Biochemist: The target is a ferritin/DPS domain-containing protein from a Planctomycetaceae bacterium, with this sequence: MAETKISSQLNDLLIQIGRSFLQYVDESWPWVSTAEQESRQTLEDLAANQRESVGALARLLNEYGHFIDFGTYPTVYTSLHYVDVEFLLDQLEQNQAMIVKVCESTATTVQSDSVSANLLRDIAIAEQRRLDELRKLAAK

The starting design is a 94-residue minibinder: SRLSAEARRRLRRLFDRLFAAARRVNAGNGGDPEDRKKIDEYRALFDDLVARGADDVESYRRLNRQIDKYFFPRLQNAEVYILFSEIYEVAKAA

Modelled complex:
Amino acid sequence: MAETKISSQLNDLLIQIGRSFLQYVDESWPWVSTAEQESRQTLEDLAANQRESVGALARLLNEYGHFIDFGTYPTVYTSLHYVDVEFLLDQLEQNQAMIVKVCESTATTVQSDSVSANLLRDIAIAEQRRLDELRKLAAK
Amino acid sequence: SRLSAEARRRLRRLFDRLFAAARRVNAGNGGDPEDRKKIDEYRALFDDLVARGADDVESYRRLNRQIDKYFFPRLQNAEVYILFSEIYEVAKAA
Repeated sequence: MAETKISSQLNDLLIQIGRSFLQYVDESWPWVSTAEQESRQTLEDLAANQRESVGALARLLNEYGHFIDFGTYPTVYTSLHYVDVEFLLDQLEQNQAMIVKVCESTATTVQSDSVSANLLRDIAIAEQRRLDELRKLAAK
Repeated sequence: SRLSAEARRRLRRLFDRLFAAARRVNAGNGGDPEDRKKIDEYRALFDDLVARGADDVESYRRLNRQIDKYFFPRLQNAEVYILFSEIYEVAKAA
């Protein structure tokens, strides 16, 4: 498969989702107080669910013959350890909202490839559901 | 829900590929002995499910989730990520 602008945009999205703040928190959750146990479980479930979107992008990129760059977490994430849960959830919500917007805009950008566009629309729906769950968790 | 014999055979093939891929990627990353040990431990857990004739979807889904969580940040590789997703899809379709 050709190295195309579409494959590069799919890979950029893979990095944004796979190196999202949700994935960072799931990997590096520094401790859990008893009061935070329910929030931790919900975030773990959301992160696991989000990794399915990364897998789907990896599958398509592999079919296109693109050598996948997995990226790295933004260094600013390391400054967010030892914050209270409310601030953490606000940052998670902001990052997730940006991911939804990028999924939707990328789906439009790649619309000439119906396979890519359909996948990204499905991913956008899934990322929106994750955002909705984060908002519910923050409202508690 | 219960897995058909066909679904269980497909899962065995996918997990076999997953463990083989995980070992290759770990070796390519310098062969971290703790990660090698975890691969062996997860392999043993999977072999136990098969040996007991486990056919409940949740046992395989839970194991895949444990493996995925541990190795997602540690084995950043297309084949590994694809295999996590394919295993999930077989369990979901059951």

Where do they meet?

Structural biologist: Every structure and outcome here is a computational prediction, with no binding assay behind it. The binder's third and fourth helices, and the loop between them, lie on a mostly helical face of the target. That face offers acidic Asp26, Glu27, Glu44, Asp45 and Glu52, basic Arg19, Arg40, Arg51 and Arg59, and nonpolar surface at Val54, Ala58 and Phe70.

Biochemist: What happens with E86R?

Structural biologist: Binder Glu86, in helix 4, only grazes target Arg59. The variant scores below the starting design, which stays as the current lead. The new arginine puts a positive charge near Arg59, so repulsion is the likely cost.

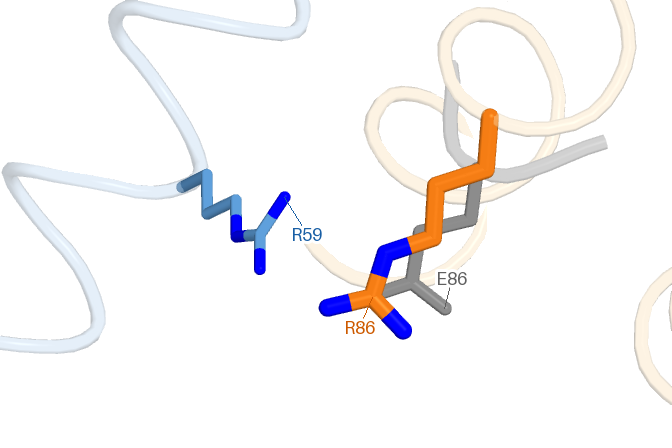
E86R beside target Arg59, with the old side chain in gray, the new one in orange and target residues in blue. Here and below, any dashes link polar atoms that lie close in one sampled model; a bond that most other predictions lack is treated as absent in the text.

Biochemist: And Q76P/S85A?

Structural biologist: In the binder's loop, Gln76 hydrogen-bonds to target Arg19 and rests on Phe70. In helix 4, Ser85 lies against target Gly55 and hydrogen-bonds to Arg59. The pair scores above the start and becomes the current lead. Both hydrogen bonds go, but the packing stays. Binder Phe72 now reaches target Gly18, while binder Glu89 and Lys92 form salt bridges with Arg59 and Glu52, respectively. Proline may stiffen the loop and alanine favors a helix, though their contributions cannot be separated.

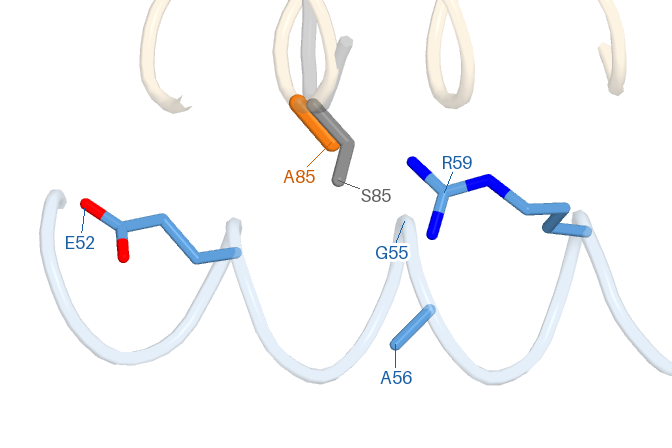
S85A with target Glu52, Gly55, Ala56 and Arg59.

Biochemist: What about P73I?

Structural biologist: Binder Pro73, at the end of helix 3, sits against target Glu27. This step scores far below the current lead. Isoleucine still touches Glu27, but salt bridges to target Glu44, Glu52 and Arg59 disappear. Proline may set a backbone shape that positions both helices.

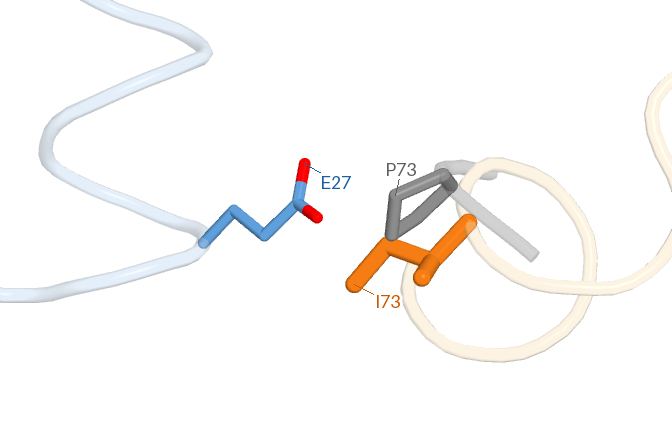
P73I next to target Glu27.

Biochemist: How does K69D fare?

Structural biologist: Binder Lys69, in helix 3, forms salt bridges with target Asp26 and Glu44, despite the like charge of Arg40 nearby. The variant scores far below the current lead. Aspartate pairs with target Arg51 instead, and contacts with Gly18 and Arg59 are lost elsewhere. The new bridge apparently cannot replace a long, positive side chain reaching the acidic patch.

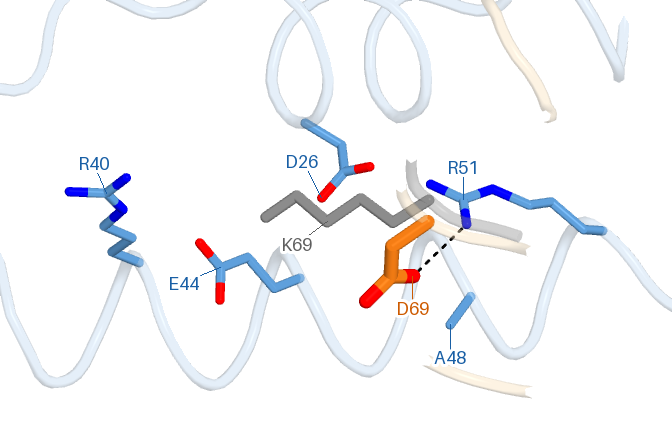
K69D among target Asp26, Arg40, Glu44 and Arg51.

Biochemist: What does R65M/I82L do?

Structural biologist: In helix 3, binder Arg65 pairs with target Asp45 and lies on Ala48. In helix 4, Ile82 fits against target Ala58, Arg59 and Asn62. Together the substitutions score far below the current lead. Methionine barely reaches the target, whereas leucine keeps isoleucine's partners. I suspect the lost salt bridge, but leucine's different branching could also matter.

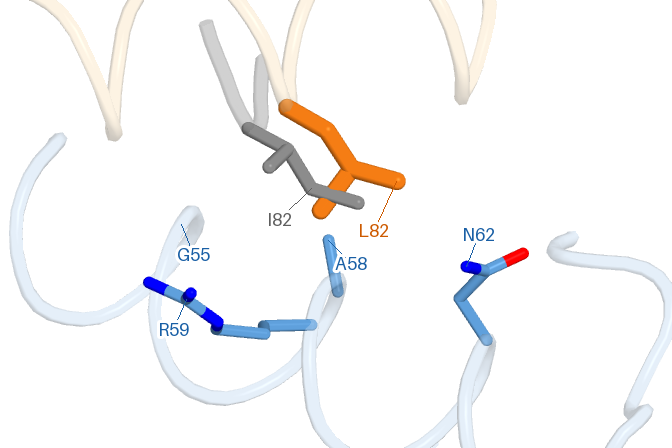
I82L against target Ala58, Arg59 and Asn62.

Biochemist: And K69Y/P73Y?

Structural biologist: These replace the lysine that pairs with target Asp26 and Glu44, and the proline on Glu27. The result scores far below the current lead. No reliable binding arrangement emerges, so the tyrosines' contacts are unknown. Losing either original residue is costly alone, which may be explanation enough.

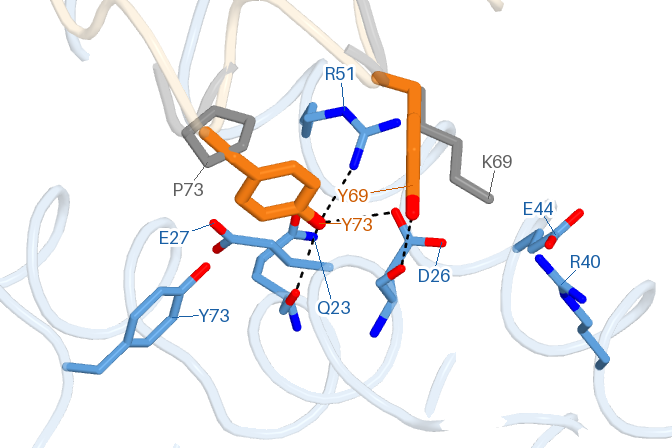
K69Y/P73Y near target Asp26, Glu27, Arg40 and Glu44.

Biochemist: What about K69T?

Structural biologist: Again the binder gives up the lysine bridging target Asp26 and Glu44, and it scores below the current lead. Threonine hydrogen-bonds to target Arg51, but is short and uncharged, so it probably cannot serve the acidic patch.

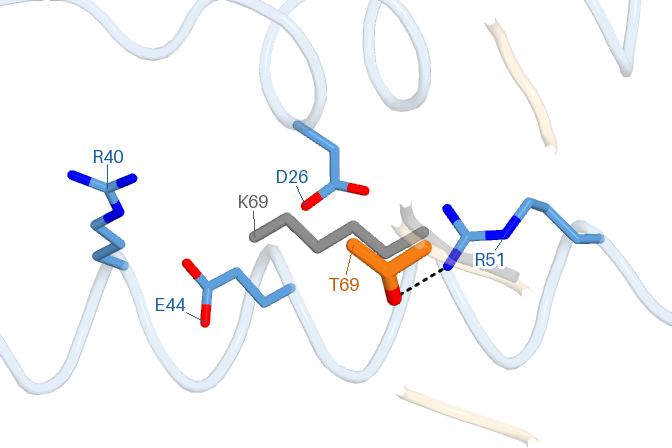
K69T with target Asp26, Glu44 and Arg51.

Biochemist: Where does F72Y/N77Q land?

Structural biologist: Binder Phe72, in helix 3, nestles among target Gly18, Gln23, Arg51 and Val54, while loop residue Asn77 just brushes Phe70. This step scores far below the current lead. Tyrosine hydrogen-bonds to the Gly18 backbone and keeps Arg51, but loses its packing with Gln23 and Val54. Glutamine remains marginal. The added hydroxyl may pull the ring out of place, although that substitution is not isolated.

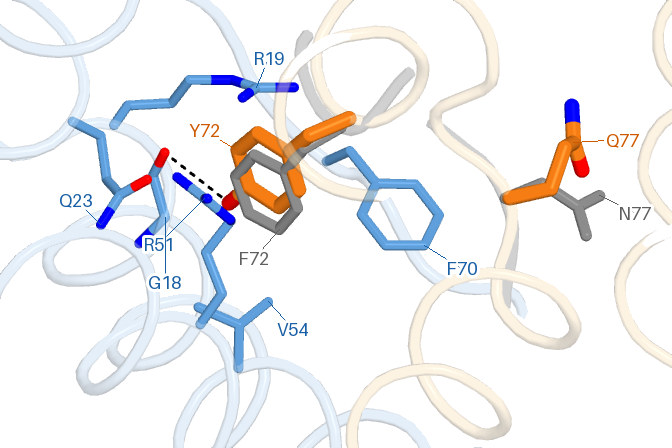
F72Y/N77Q with target Gly18, Arg51, Val54 and Phe70.

Biochemist: And F72W/Y81F?

Structural biologist: Besides Phe72 in its pocket, this changes binder Tyr81, in helix 4, which covers target Val54 and Phe70. The combination scores far below the current lead. Tryptophan loses target Gln23, the new phenylalanine loses Val54, and the bridge from binder Lys92 to Glu52 breaks. Ring shape seems to matter here, though either substitution could be responsible.

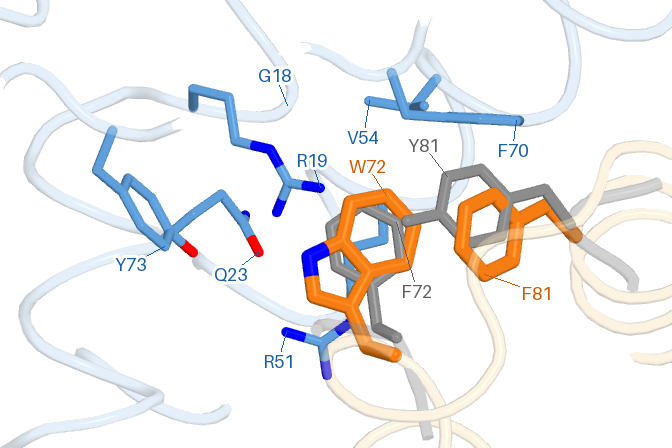
F72W/Y81F around target Gly18, Gln23, Val54 and Phe70.

Biochemist: What comes of K69V/E89K?

Structural biologist: Binder Lys69 pairs with target Asp26 and Glu44, and Glu89, in helix 4, with Arg59. The variant scores below the current lead. Valine hardly touches the target, and Lys89 rests against target Glu52. Binder Arg65 leaves Ala48 and picks up Glu44, while Tyr81 gains a hydrogen bond to target Arg19. These gains apparently fail to cover the lost bridges.

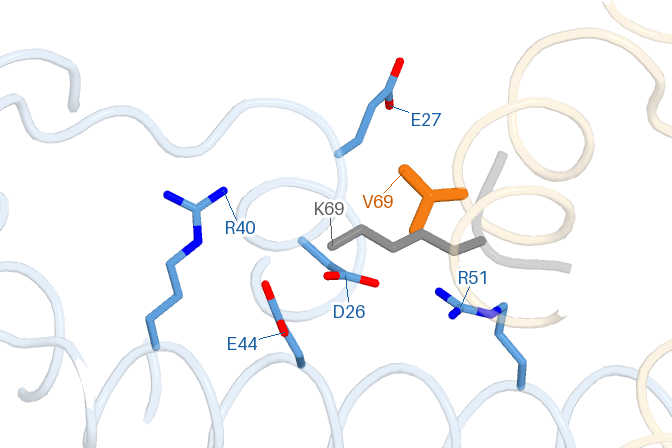
K69V near target Asp26, Glu27, Glu44 and Arg51.

Biochemist: How about F72W/Y81W?

Structural biologist: These are the binder rings flanking target Val54, with Phe72 also reaching Gly18, Gln23 and Arg51, and Tyr81 reaching Phe70. The pair scores far below the current lead. Trp81 keeps tyrosine's partners, but Trp72 loses Gly18 and Gln23, and binder Glu89 releases Arg59. Tryptophan may be too bulky at 72, though it never appears without a second substitution.

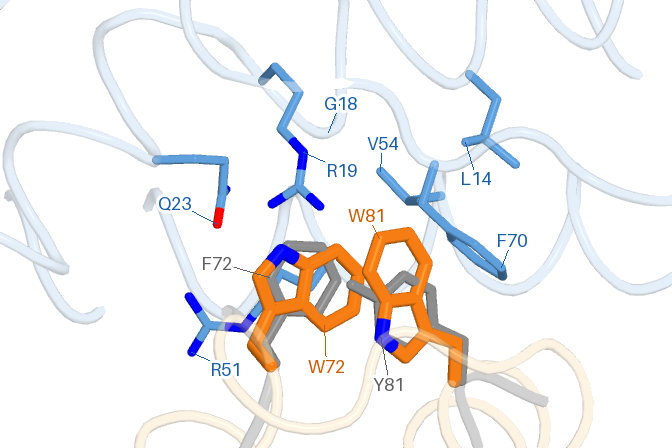
F72W/Y81W with target Gly18, Gln23, Arg51, Val54 and Phe70.

Biochemist: What does D68M do?

Structural biologist: Binder Asp68, in helix 3, lies against target Arg51 and forms a salt bridge with it. This substitution scores below the current lead. Methionine only skims Arg51. Binder Phe84 comes into contact with that arginine, but the Glu89 bridge to target Arg59 goes. Arg51 probably prefers a polar partner at this position.

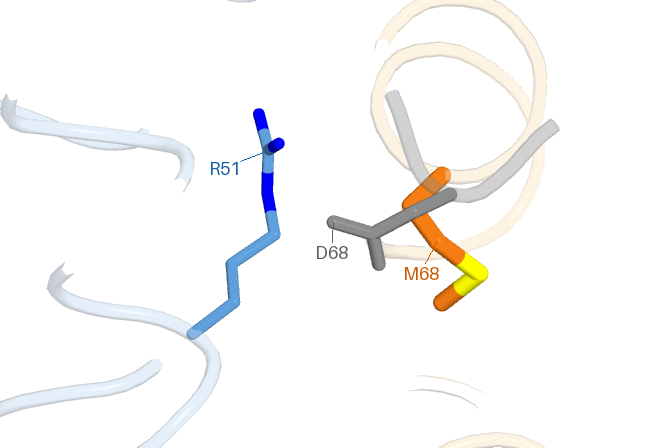
D68M beside target Arg51.

Biochemist: And D35N/Y88A?

Structural biologist: Binder Asp35, in helix 2, has no lasting contact with the target, and Tyr88, in helix 4, leans on target Glu52. This step scores above the current lead, and both substitutions carry forward. Asn35 stays clear of the target, and Ala88 still touches Glu52. The large ring seems dispensable, but the contacts do not explain the gain or show which substitution brings it.

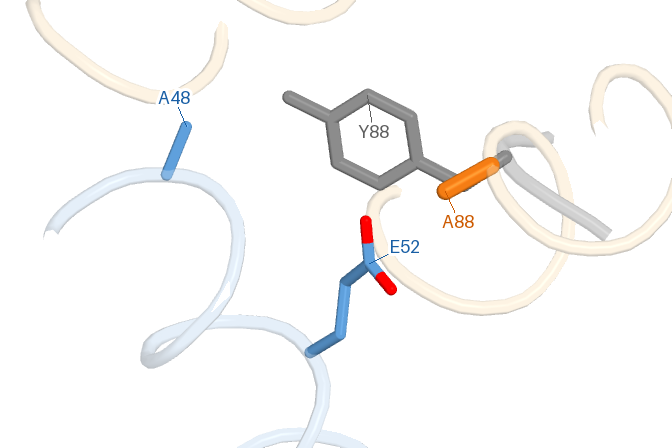
Y88A with target Ala48 and Glu52.

Biochemist: How does K69L fare?

Structural biologist: It replaces the binder lysine that pairs with target Asp26 and Glu44, and scores far below the current lead. Leucine lies against Asp26 and Glu27 with no charge to offer them, while helix 4 loses contacts with target Gly55, Arg59 and Asn62. Nonpolar packing seems a poor replacement for the salt bridges.

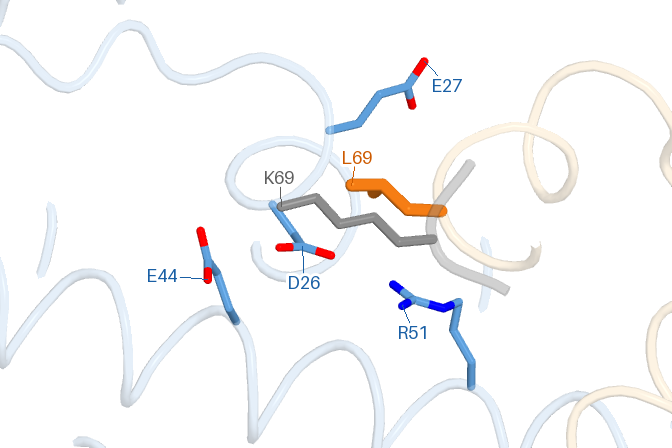
K69L against target Asp26, Glu27 and Glu44.

Biochemist: What about R24A/E86D?

Structural biologist: Binder Arg24, in helix 1, makes no steady target contact, while Glu86 by now has a salt bridge with target Arg59. The variant scores about level with the current lead and is not kept. Ala24 also stays off the interface. Asp86 preserves the bridge, although binder Ala85 loses Gly55 and Glu89 loses Arg59. Either acid appears adequate at 86.

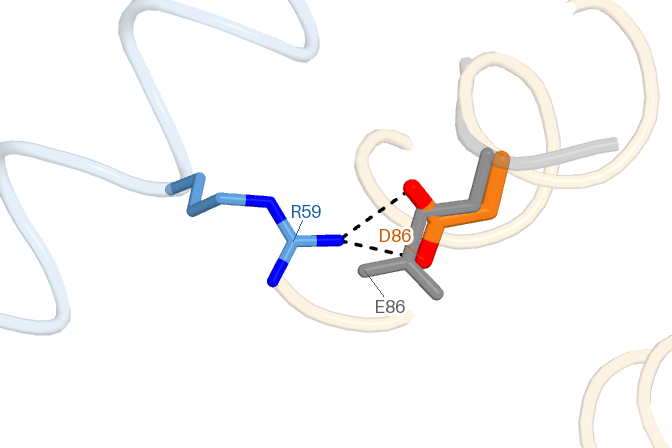
E86D next to target Arg59.

Biochemist: And E89Q?

Structural biologist: Binder Glu89 also pairs with target Arg59. The substitution scores roughly the same as the current lead, which stays. Glutamine finds no regular partner, and contacts with target Gly55 and Asn62 fade, but binder Glu86 now packs against Arg59. That neighboring acid may make the Glu89 bridge redundant.

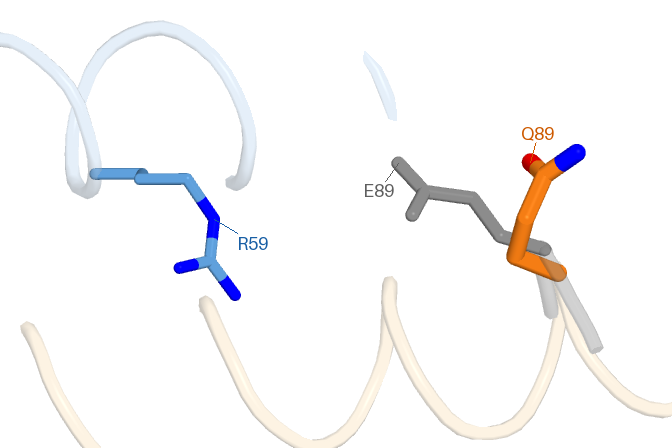
E89Q near target Arg59.

Biochemist: What happens with A78M/A88N?

Structural biologist: Both sit in binder helix 4, where Ala78 lightly touches target Ala58, Asn62, Ile68 and Phe70, and Ala88 meets Glu52. The pair scores below the current lead. Methionine packs against target Asn62 and Ile68, and asparagine adds a hydrogen bond to Glu52, so the contacts do not explain the drop. Asparagine's weaker helix preference is one possibility.

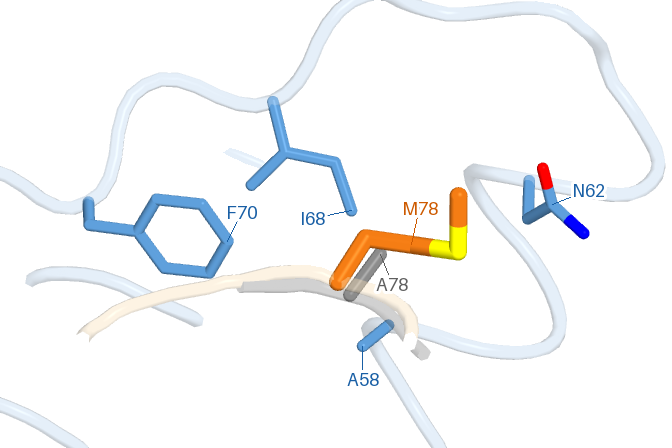
A78M among target Ala58, Asn62, Ile68 and Phe70.

Biochemist: And D68S?

Structural biologist: Binder Asp68 still lies against target Arg51 in a salt bridge. The variant scores above the current lead and takes its place. Serine keeps the packing and hydrogen-bonds to Arg51, and binder Tyr81 gains a hydrogen bond to target Arg19. Given the methionine result, a small polar group seems to suit this spot, with no need for a charge.

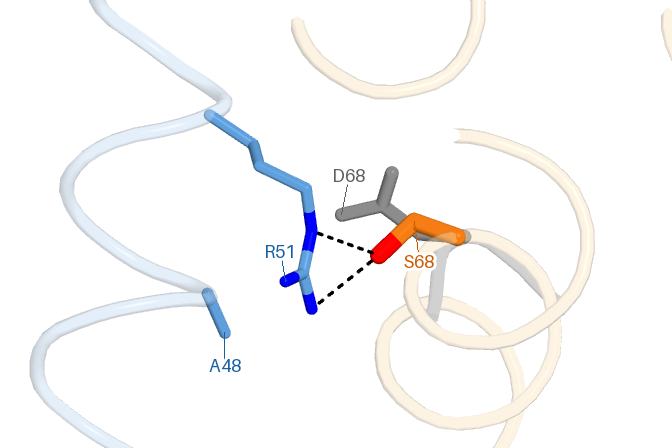
D68S with target Ala48 and Arg51.

Biochemist: Which design is best overall?

Structural biologist: The one carrying D35N/D68S/Q76P/S85A/Y88A. It scores far above the start, and its interface is predicted with confidence: SRLSAEARRRLRRLFDRLFAAARRVNAGNGGDPENRKKIDEYRALFDDLVARGADDVESYRRLNRQISKYFFPRLPNAEVYILFAEIAEVAKAA

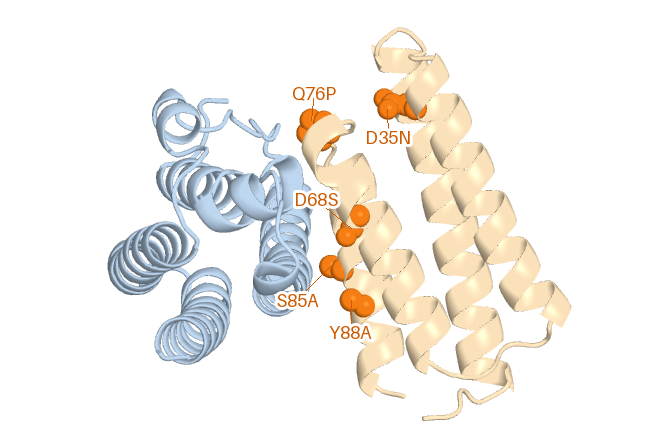
The whole final complex, with the target in pale blue, the binder in pale orange and side chains that differ from the start as orange spheres.

Biochemist: So what does this target want from a binder?

Structural biologist: In helix 3, the predictions favor Lys69 reaching target Asp26 and Glu44, Pro73 against Glu27, and small, polar Ser68 at Arg51. They also favor keeping Arg65 by target Asp45, Phe72 and Tyr81 around Val54, and Ile82 by Ala58, though that evidence comes from paired substitutions.

The best design also sets Pro76 on target Phe70, alanines at 85 and 88 against Gly55 and Glu52, and Lys92 beside Glu52. Target Arg59 seems best served by an acid at binder position 86, with another at 89 optional.

The predictions argue against a positive charge at 86, methionine at 68, isoleucine at 73, an acidic or neutral residue at 69, and probably any ring larger than phenylalanine at 72.